Designing a binder for NapD: which side chains suit a mixed greasy and charged surface?

Some protein surfaces are easy to describe and hard to satisfy. The one in this tutorial sets greasy side chains and tyrosine rings beside acids and arginines, so a binder has to cover the oily parts while placing the right charge, or none, next to each charged neighbor. A side chain that solves one half of the problem can spoil the other.

The target is the chaperone NapD from Pseudomonadota, and the sequence used may be one domain of it. NapD is known for helping the nitrate reductase NapA to mature. The binder is a 71-residue helical minibinder. Every structure and outcome here is computed by models, and no experiment has checked any of them.

Target sequence: MNITGVLVRALPARFPEALAALRNIAGVEIHAAEEDGGRIVLTLEDGAGYSVEDSLLKVHLIDCISDAALVYQYSDENLMKEMTA

Starting binder sequence: PSIRELLEEYLEELEEMAEEDPDFEEMAERAREAVEAVLEGGDDDDEATWIVLLDAAVLIAFYRRRKRRRQ

Predicted structure:
Amino acid sequence: MNITGVLVRALPARFPEALAALRNIAGVEIHAAEEDGGRIVLTLEDGAGYSVEDSLLKVHLIDCISDAALVYQYSDENLMKEMTA
Amino acid sequence: PSIRELLEEYLEELEEMAEEDPDFEEMAERAREAVEAVLEGGDDDDEATWIVLLDAAVLIAFYRRRKRRRQ
Repeated sequence: MNITGVLVRALPARFPEALAALRNIAGVEIHAAEEDGGRIVLTLEDGAGYSVEDSLLKVHLIDCISDAALVYQYSDENLMKEMTA
Repeated sequence: PSIRELLEEYLEELEEMAEEDPDFEEMAERAREAVEAVLEGGDDDDEATWIVLLDAAVLIAFYRRRKRRRQ
């Protein structure tokens, strides 16, 4: 299981469009959004028929999204490593 | 809800995580300390505040998904 945190920048003038497009991507969950600054904080997860890698590509293809940065990632493998450190 | 309200809600979630699962105790404590620091001195326009919010959200989401798989 992989959950990846992404900070998205979207054009403020098209912010509702950006949110709607993001909600259509499987495995995306929006946690916070600020229209004035164009910021959206979301998570991507792996699932049946979708993956973080594919979902991230779909995020980048949205016209009104100007930037998407991966900031944090947790997976079953990373969790076990952190617990032993 | 405002970013500060979300951070306060995430603080509560992180505290519950640490009590429920010792495997997450250190991670939850580190995230909580970061959240508390930005609540004390942070600014909603500061990218560091948003990064701290994202870290807490990802950790909580991971915990919830892992817990569901175990149940």

In the starting model, helix 3 of the binder supplies most of the interface. W50, L54, V58 and F62 cover greasy and aromatic parts of the target, while R65, R66 and R69 pair with its acids. Helix 2 adds F24 and M27 against the target's L79. Each mutant below is built on the best design so far, which at first is this starting design.

What happens when helix 3 takes two mutations, L59H and R66E?

Result: the mutant ranks worse, and the starting design stays the best so far. L59 rested against the target's Y74, and H59 has no lasting contact. R66 formed a salt bridge with the target's D76 and also touched L79; E66 instead places a negative charge near D76. That repulsion probably contributes, though the pair doesn't show which mutation matters more.

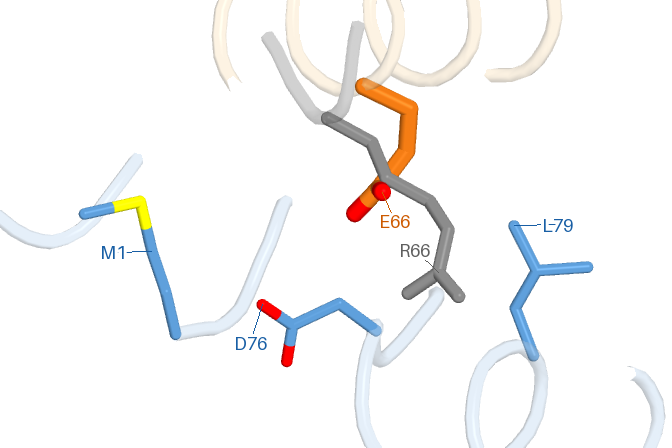
Close-up of R66E, with the old side chain in gray, the new one in orange and the target's M1, D76 and L79 in blue. Only one of the repeated predictions is pictured each time, with dashes for its possible hydrogen bonds; only those that persist from model to model count as bonds in the text.

Does it help to combine D23R on helix 2 with E47D at the start of helix 3?

Result: predicted binding is about the same, so the best design so far doesn't change. R23 still touches the target's M83, as D23 did. E47 lay against the target's L7, whereas D47 forms salt bridges with R9 and R39. An acid suits two arginines, but the gain may be offset elsewhere: the binder's A61 loses its contact with the target's I3.

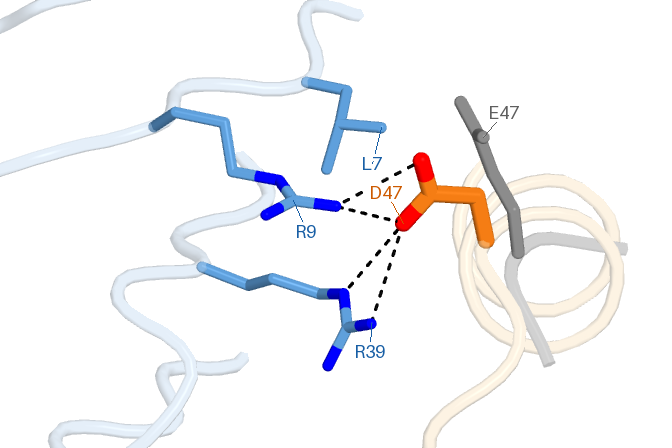
Close-up of E47D beside the target's L7, R9 and R39.

Can the loop residue D45 become tryptophan while V58, on helix 3, shrinks to alanine (D45W and V58A)?

Result: the mutant ranks level with the starting design, which is kept. D45 sat near the target's E34, an unfavorable pairing of like charges, but its backbone also hydrogen-bonded to R39. W45 has no lasting contact. V58 touched the target's I3, T43, Y72 and Y74, and A58 keeps only Y74. Meanwhile E47 gains a salt bridge with R39, which may help to balance the losses.

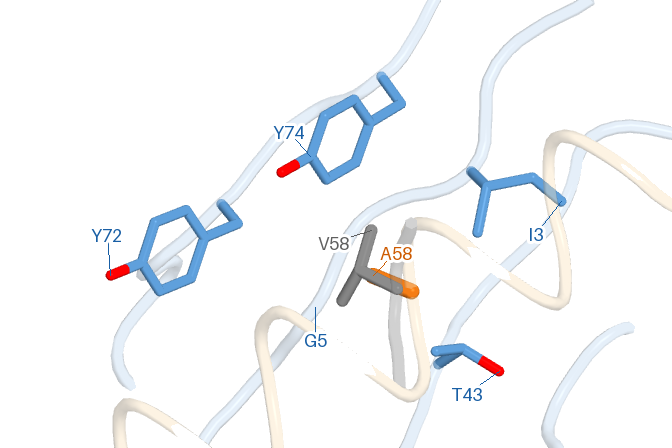
Close-up of V58A, with the target's I3, G5, T43, Y72 and Y74.

What if E47D returns, this time with I51M one turn along helix 3?

Result: no clear change is predicted, and the starting design remains the best so far. D47 again swaps contact with the target's L7 for salt bridges with R9 and R39. M51 keeps the contact I51 had with Y72 and adds V71. Against that, A61 and R65 both lose contact with the target's I3, so gains and losses may roughly cancel.

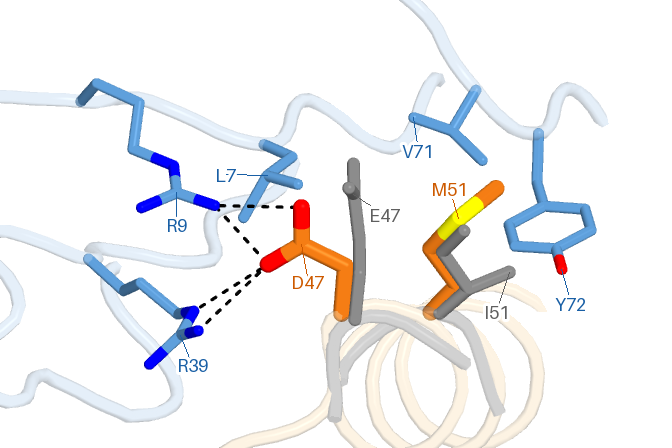
Close-up of I51M and E47D, with the target's L7, R9, R39, V71 and Y72.

How does V58A fare when its partner is D55Q, also on helix 3?

Result: the mutant ranks better and becomes the best design so far, so Q55 and A58 are carried forward. D55 touched the target's Y72 and hydrogen-bonded to Y74; Q55 still touches Y72 and now hydrogen-bonds to it instead. A58 again keeps only Y74 of V58's four neighbors. The contact list doesn't really explain the gain. Glutamine is polar without carrying a charge, which may suit a tyrosine-rich patch, but the two mutations aren't separated here.

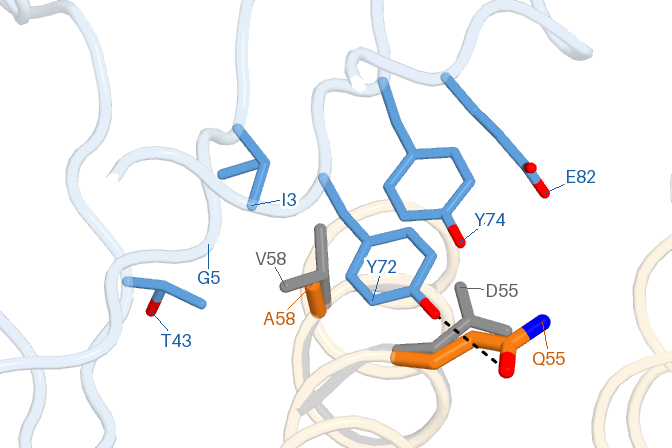
Close-up of V58A and D55Q, with the target's I3, G5, T43, Y72, Y74 and E82.

Next come E26R on helix 2 and L54T in the middle of helix 3. Is the pair an improvement?

Result: it is predicted to boost binding, and both mutations join the best design so far. E26 had no lasting contact, while the side chain of R26 hydrogen-bonds to the backbone of the target's E82. T54 gives up L7 but still touches G5, V6, V41 and V71. Around them, E47 gains a salt bridge with R39, while W50 loses contact with A32 and A33. A positive charge near an acidic residue is a plausible part of the benefit, but the credit can't be divided between the two.

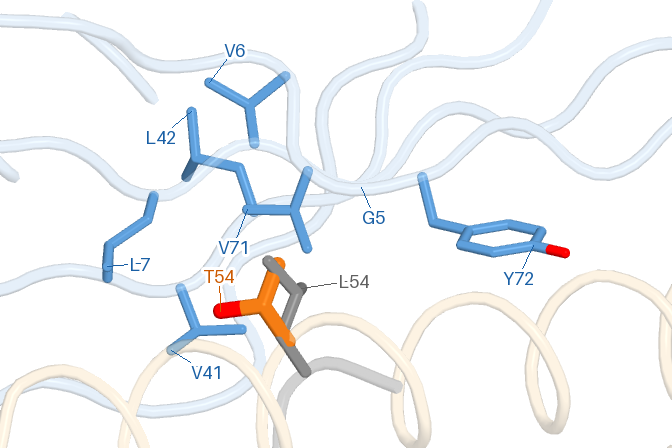
Close-up of L54T, with the target's G5, V6, L7, V41, L42, V71 and Y72.

Would two polar residues on helix 3, L59D and R69Q, do better?

Result: the predicted effect is negative, and the best design so far stands. D59 still touches the target's Y74 and even adds a hydrogen bond to it. R69, however, held a salt bridge with D76, and Q69 makes only slight contact with M1. Glutamine has no charge to offer an acid, so that lost pairing is a likely part of the cost.

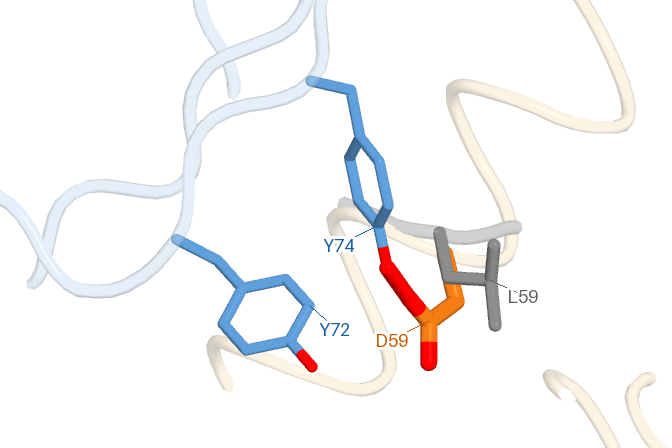
Close-up of L59D beside the target's Y72 and Y74.

What do M27Y, on helix 2, and F62L, on helix 3, do together?

Result: the mutant is predicted to bind more weakly and is set aside. Y27 meets the same three target residues as M27: Y74, L79 and E82. L62 likewise keeps all of F62's neighbors, M1, I3, Y74, S75 and L79. The visible loss is nearby, where R30 no longer forms its salt bridge with E82. Leucine is also smaller than phenylalanine and has no ring, so it may fill the site less well.

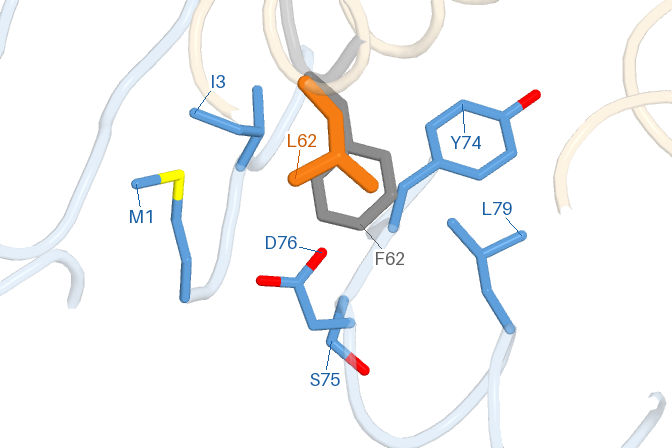
Close-up of F62L, with the target's M1, I3, Y74, S75, D76 and L79.

Suppose F62L is paired instead with W50R, near the start of helix 3. Is that any different?

Result: this mutant also ranks worse, and W50 and F62 stay. W50 covers the target's L7, E34, R39 and V41. R50 gains a salt bridge with E34, but it loses V41 and sits close to R39, another positive charge. L62 no longer reaches L79. Repulsion between the two arginines may outweigh the new salt bridge, although F62L could account for some of the drop.

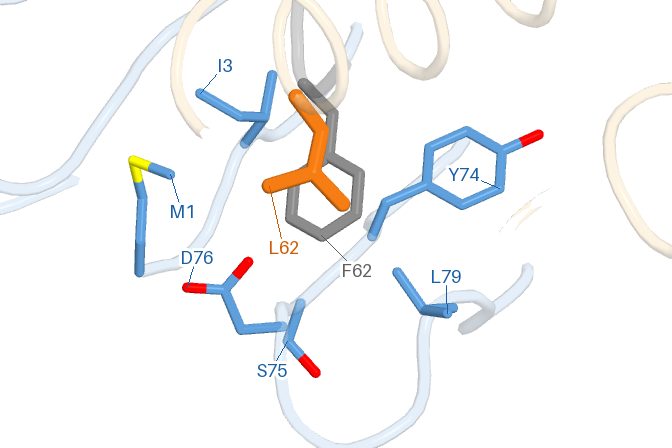
Close-up of F62L in the mutant that also carries W50R, with the target's M1, I3, Y74, S75, D76 and L79.

Can A58 be replaced by something long and charged, in A58R with R69Q, both on helix 3?

Result: the mutant ranks far worse, and the best design so far is unchanged. On paper R58 looks busy: it forms a salt bridge with the target's E77, hydrogen-bonds to the backbone of I3 and touches T4, G5 and Y72. Yet A58's contact with Y74 disappears, helix 2 shifts its contacts, and Q69 again lacks the salt bridge with D76. A likely reason is size, since arginine is far bulkier than alanine. More contacts don't guarantee a better prediction.

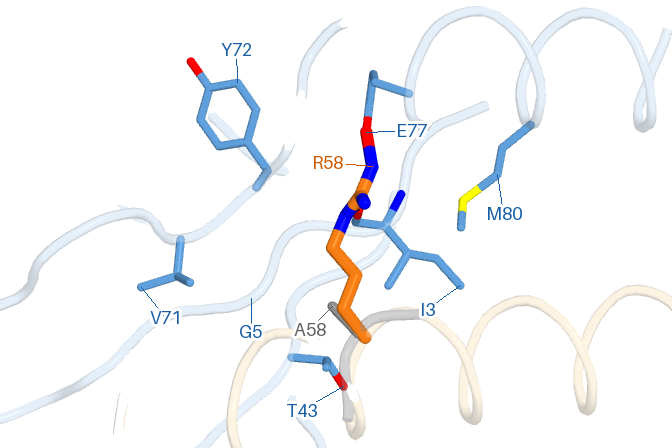
Close-up of A58R, with the target's I3, G5, T43, V71, Y72, E77 and M80.

Does a single mutation on helix 2, M27L, matter?

Result: hardly, because predicted binding stays about the same and M27 is kept. M27 touches the target's Y74, L79 and E82, while L27 retains only E82. Both side chains are greasy and of similar size, which may be why the position tolerates the change despite the shorter contact list.

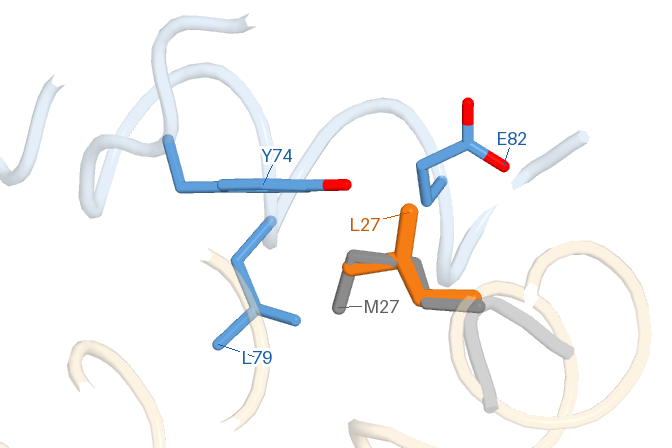
Close-up of M27L, with the target's Y74, L79 and E82.

What about L6I, the first mutation on helix 1?

Result: the ranking barely moves, and L6 stays. Leucine and isoleucine both rest against the target's A32, and L53 of the binder gains contact with the same alanine. The two side chains are equally large and equally greasy, so a neutral outcome is unsurprising.

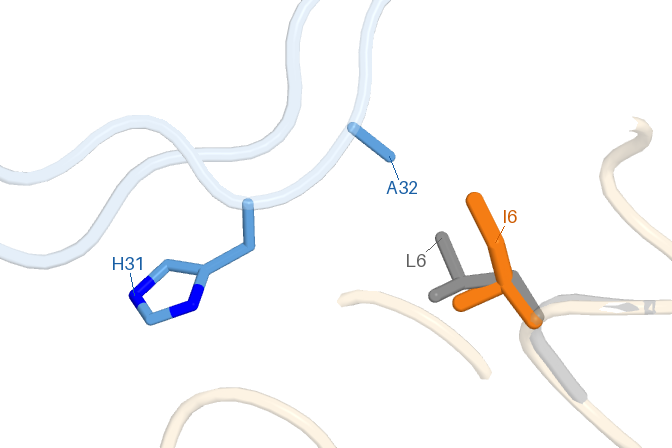
Close-up of L6I beside the target's H31 and A32.

Could greasy swaps on two helices add up, with L6M on helix 1 and M27I on helix 2?

Result: the mutant is predicted to do neither better nor worse, so the best design so far is retained. M6 still touches the target's A32, and I27 still meets Y74, L79 and E82. The only listed loss is L53's contact with V41. Both positions seem to accept one greasy side chain for another.

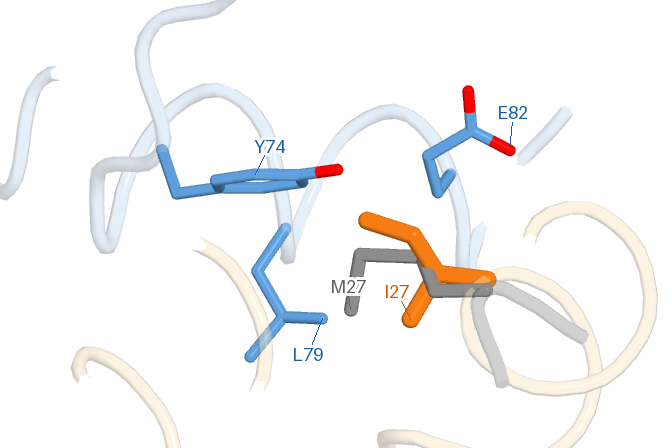
Close-up of M27I, with the target's Y74, L79 and E82.

How does helix 3 respond to two leucines, F62L and R66L?

Result: the pair is predicted to destabilize the complex, and it isn't adopted. L62 keeps M1, I3 and Y74 of the target but loses S75 and L79. R66, which in the best design so far touches L79 without a salt bridge, becomes an L66 that touches M1 instead. Together the two leucines leave L79 less covered, a plausible cost that can't be assigned to either one.

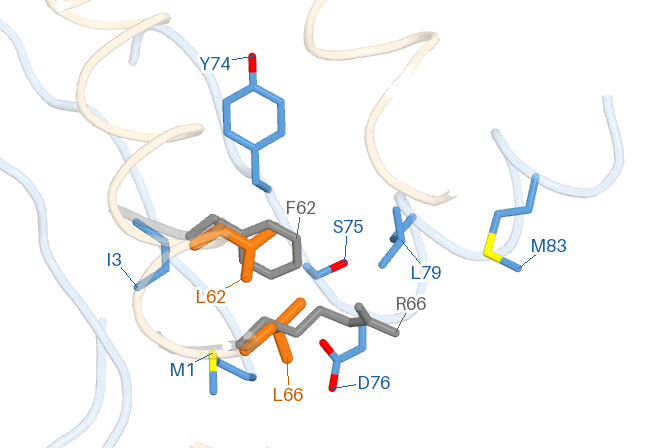
Close-up of F62L and R66L, with the target's M1, I3, Y74, S75, D76, L79 and M83.

Is anything gained by making the loop residue greasy, with D45L alone?

Result: no difference worth noting is predicted, and D45 remains. The backbone of D45 hydrogen-bonds to the target's R39; L45 loses that bond and only grazes E34. This contact seems to contribute little to the prediction.

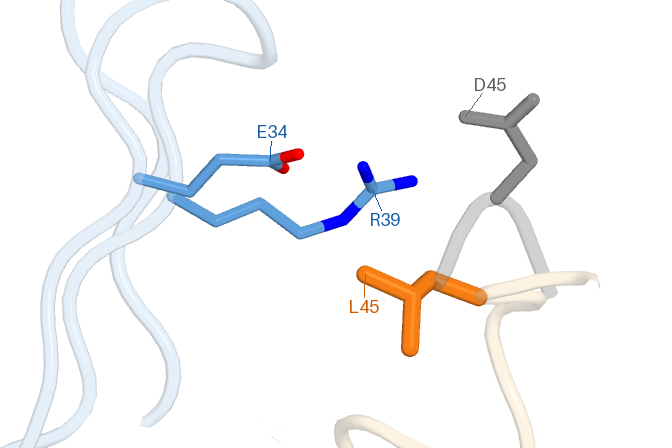
Close-up of D45L beside the target's E34 and R39.

What if F62 turns polar while R30, on helix 2, turns aromatic (F62Q and R30Y)?

Result: the mutant ranks worse, and both original residues stay. Q62 gains a hydrogen bond to the target's D76 and keeps I3, Y74 and L79, but loses M1 and S75. Y30 has no lasting contact, whereas R30 formed a salt bridge with E82. Losing a charge pair and a greasy ring probably costs more than one hydrogen bond returns, though the two effects are mixed.

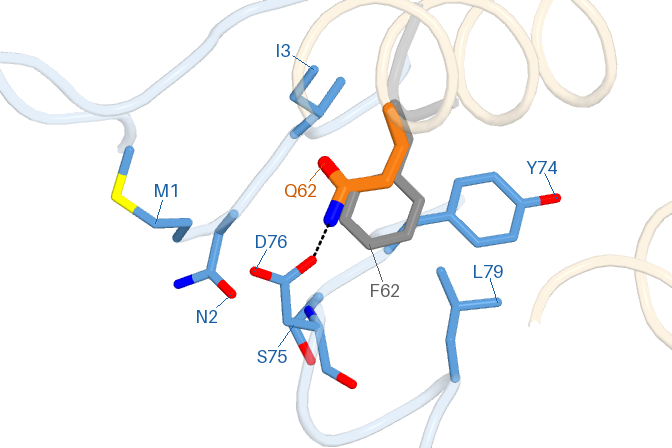
Close-up of F62Q, with the target's M1, N2, I3, Y74, S75, D76 and L79.

Do D23R on helix 2 and R66N on helix 3 make a useful pair?

Result: predicted binding is essentially unchanged, and the best design so far carries on. R23 touches the target's L79 as well as M83, the one residue D23 reached. N66 has only faint contact with M1, D76 and L79. The wider reach of R23 may make up for the weaker hold of N66.

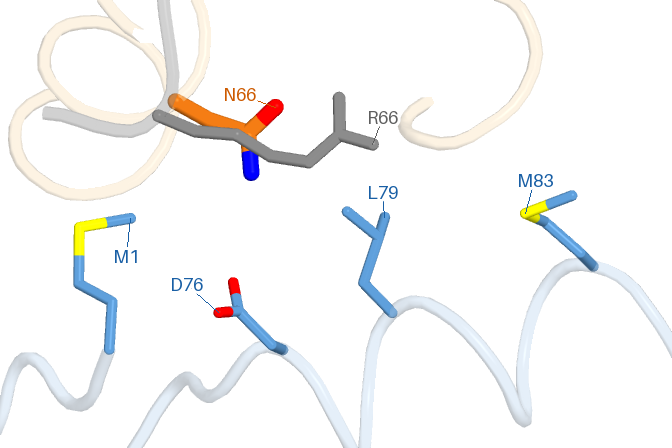
Close-up of R66N, with the target's M1, D76, L79 and M83.

And if R66 becomes aromatic, as the single mutation R66Y?

Result: the mutant ranks better and becomes the best design so far. Since it is the only change, the predicted gain belongs to R66Y. The listed contact is the same before and after, the target's L79, so the contacts alone don't explain the result. An aromatic ring may simply suit a greasy leucine better than a charged chain does.

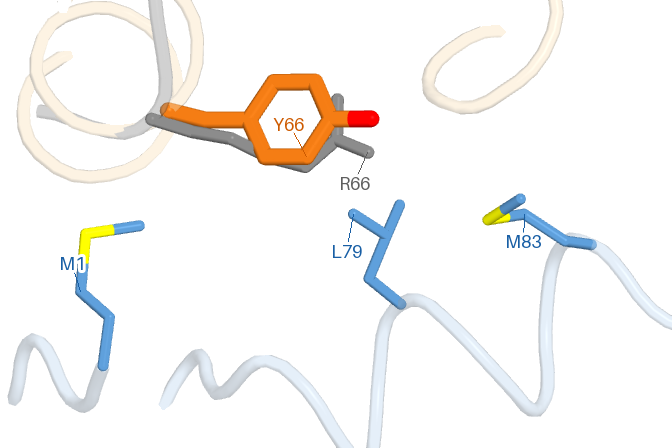
Close-up of R66Y, with the target's M1, L79 and M83.

This last mutant is the overall best. It carries E26R, L54T, D55Q, V58A and R66Y, its modelled interface is confident, and it ranks far better than the starting design.

Final binder sequence: PSIRELLEEYLEELEEMAEEDPDFERMAERAREAVEAVLEGGDDDDEATWIVLTQAAALIAFYRRYKRRRQ

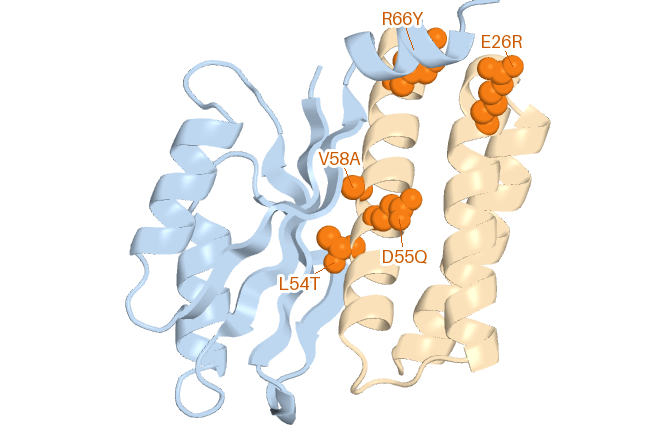
The whole final complex, with the target in pale blue, the binder in pale orange and the side chains that differ from the start shown as orange spheres.

What, then, does this target want from a binder? The predictions favor a helix 3 that is greasy and aromatic in the middle and positively charged toward its end. F62 should stay phenylalanine: every mutant with leucine or glutamine there ranks worse, although each carried a second mutation. W50 is best left as a large aromatic, with the same caution, and L59 as a greasy side chain against the target's Y74. Position 66 favors tyrosine over arginine, the clearest single lesson here.

Between these anchors, the predictions favor modest side chains. T54, Q55 and A58 all arrived in improved pairs, so their separate shares are unknown, but a bulky, charged arginine at 58 appears in the mutant that fell furthest.

Charges should be matched. An acid at 47 faces the target's R9 and R39, and glutamate and aspartate seem interchangeable there. R30, R65 and R69 answer E82, E45 and D76, and both mutants that lose R69 rank worse, again with partner mutations. It is wise to avoid an acid near D76 or a positive charge beside R39.

Other positions look forgiving. L6 and M27 accept similar greasy side chains, and changes at D23 and D45 make little predicted difference, so the predictions favor spending effort on helix 3 first.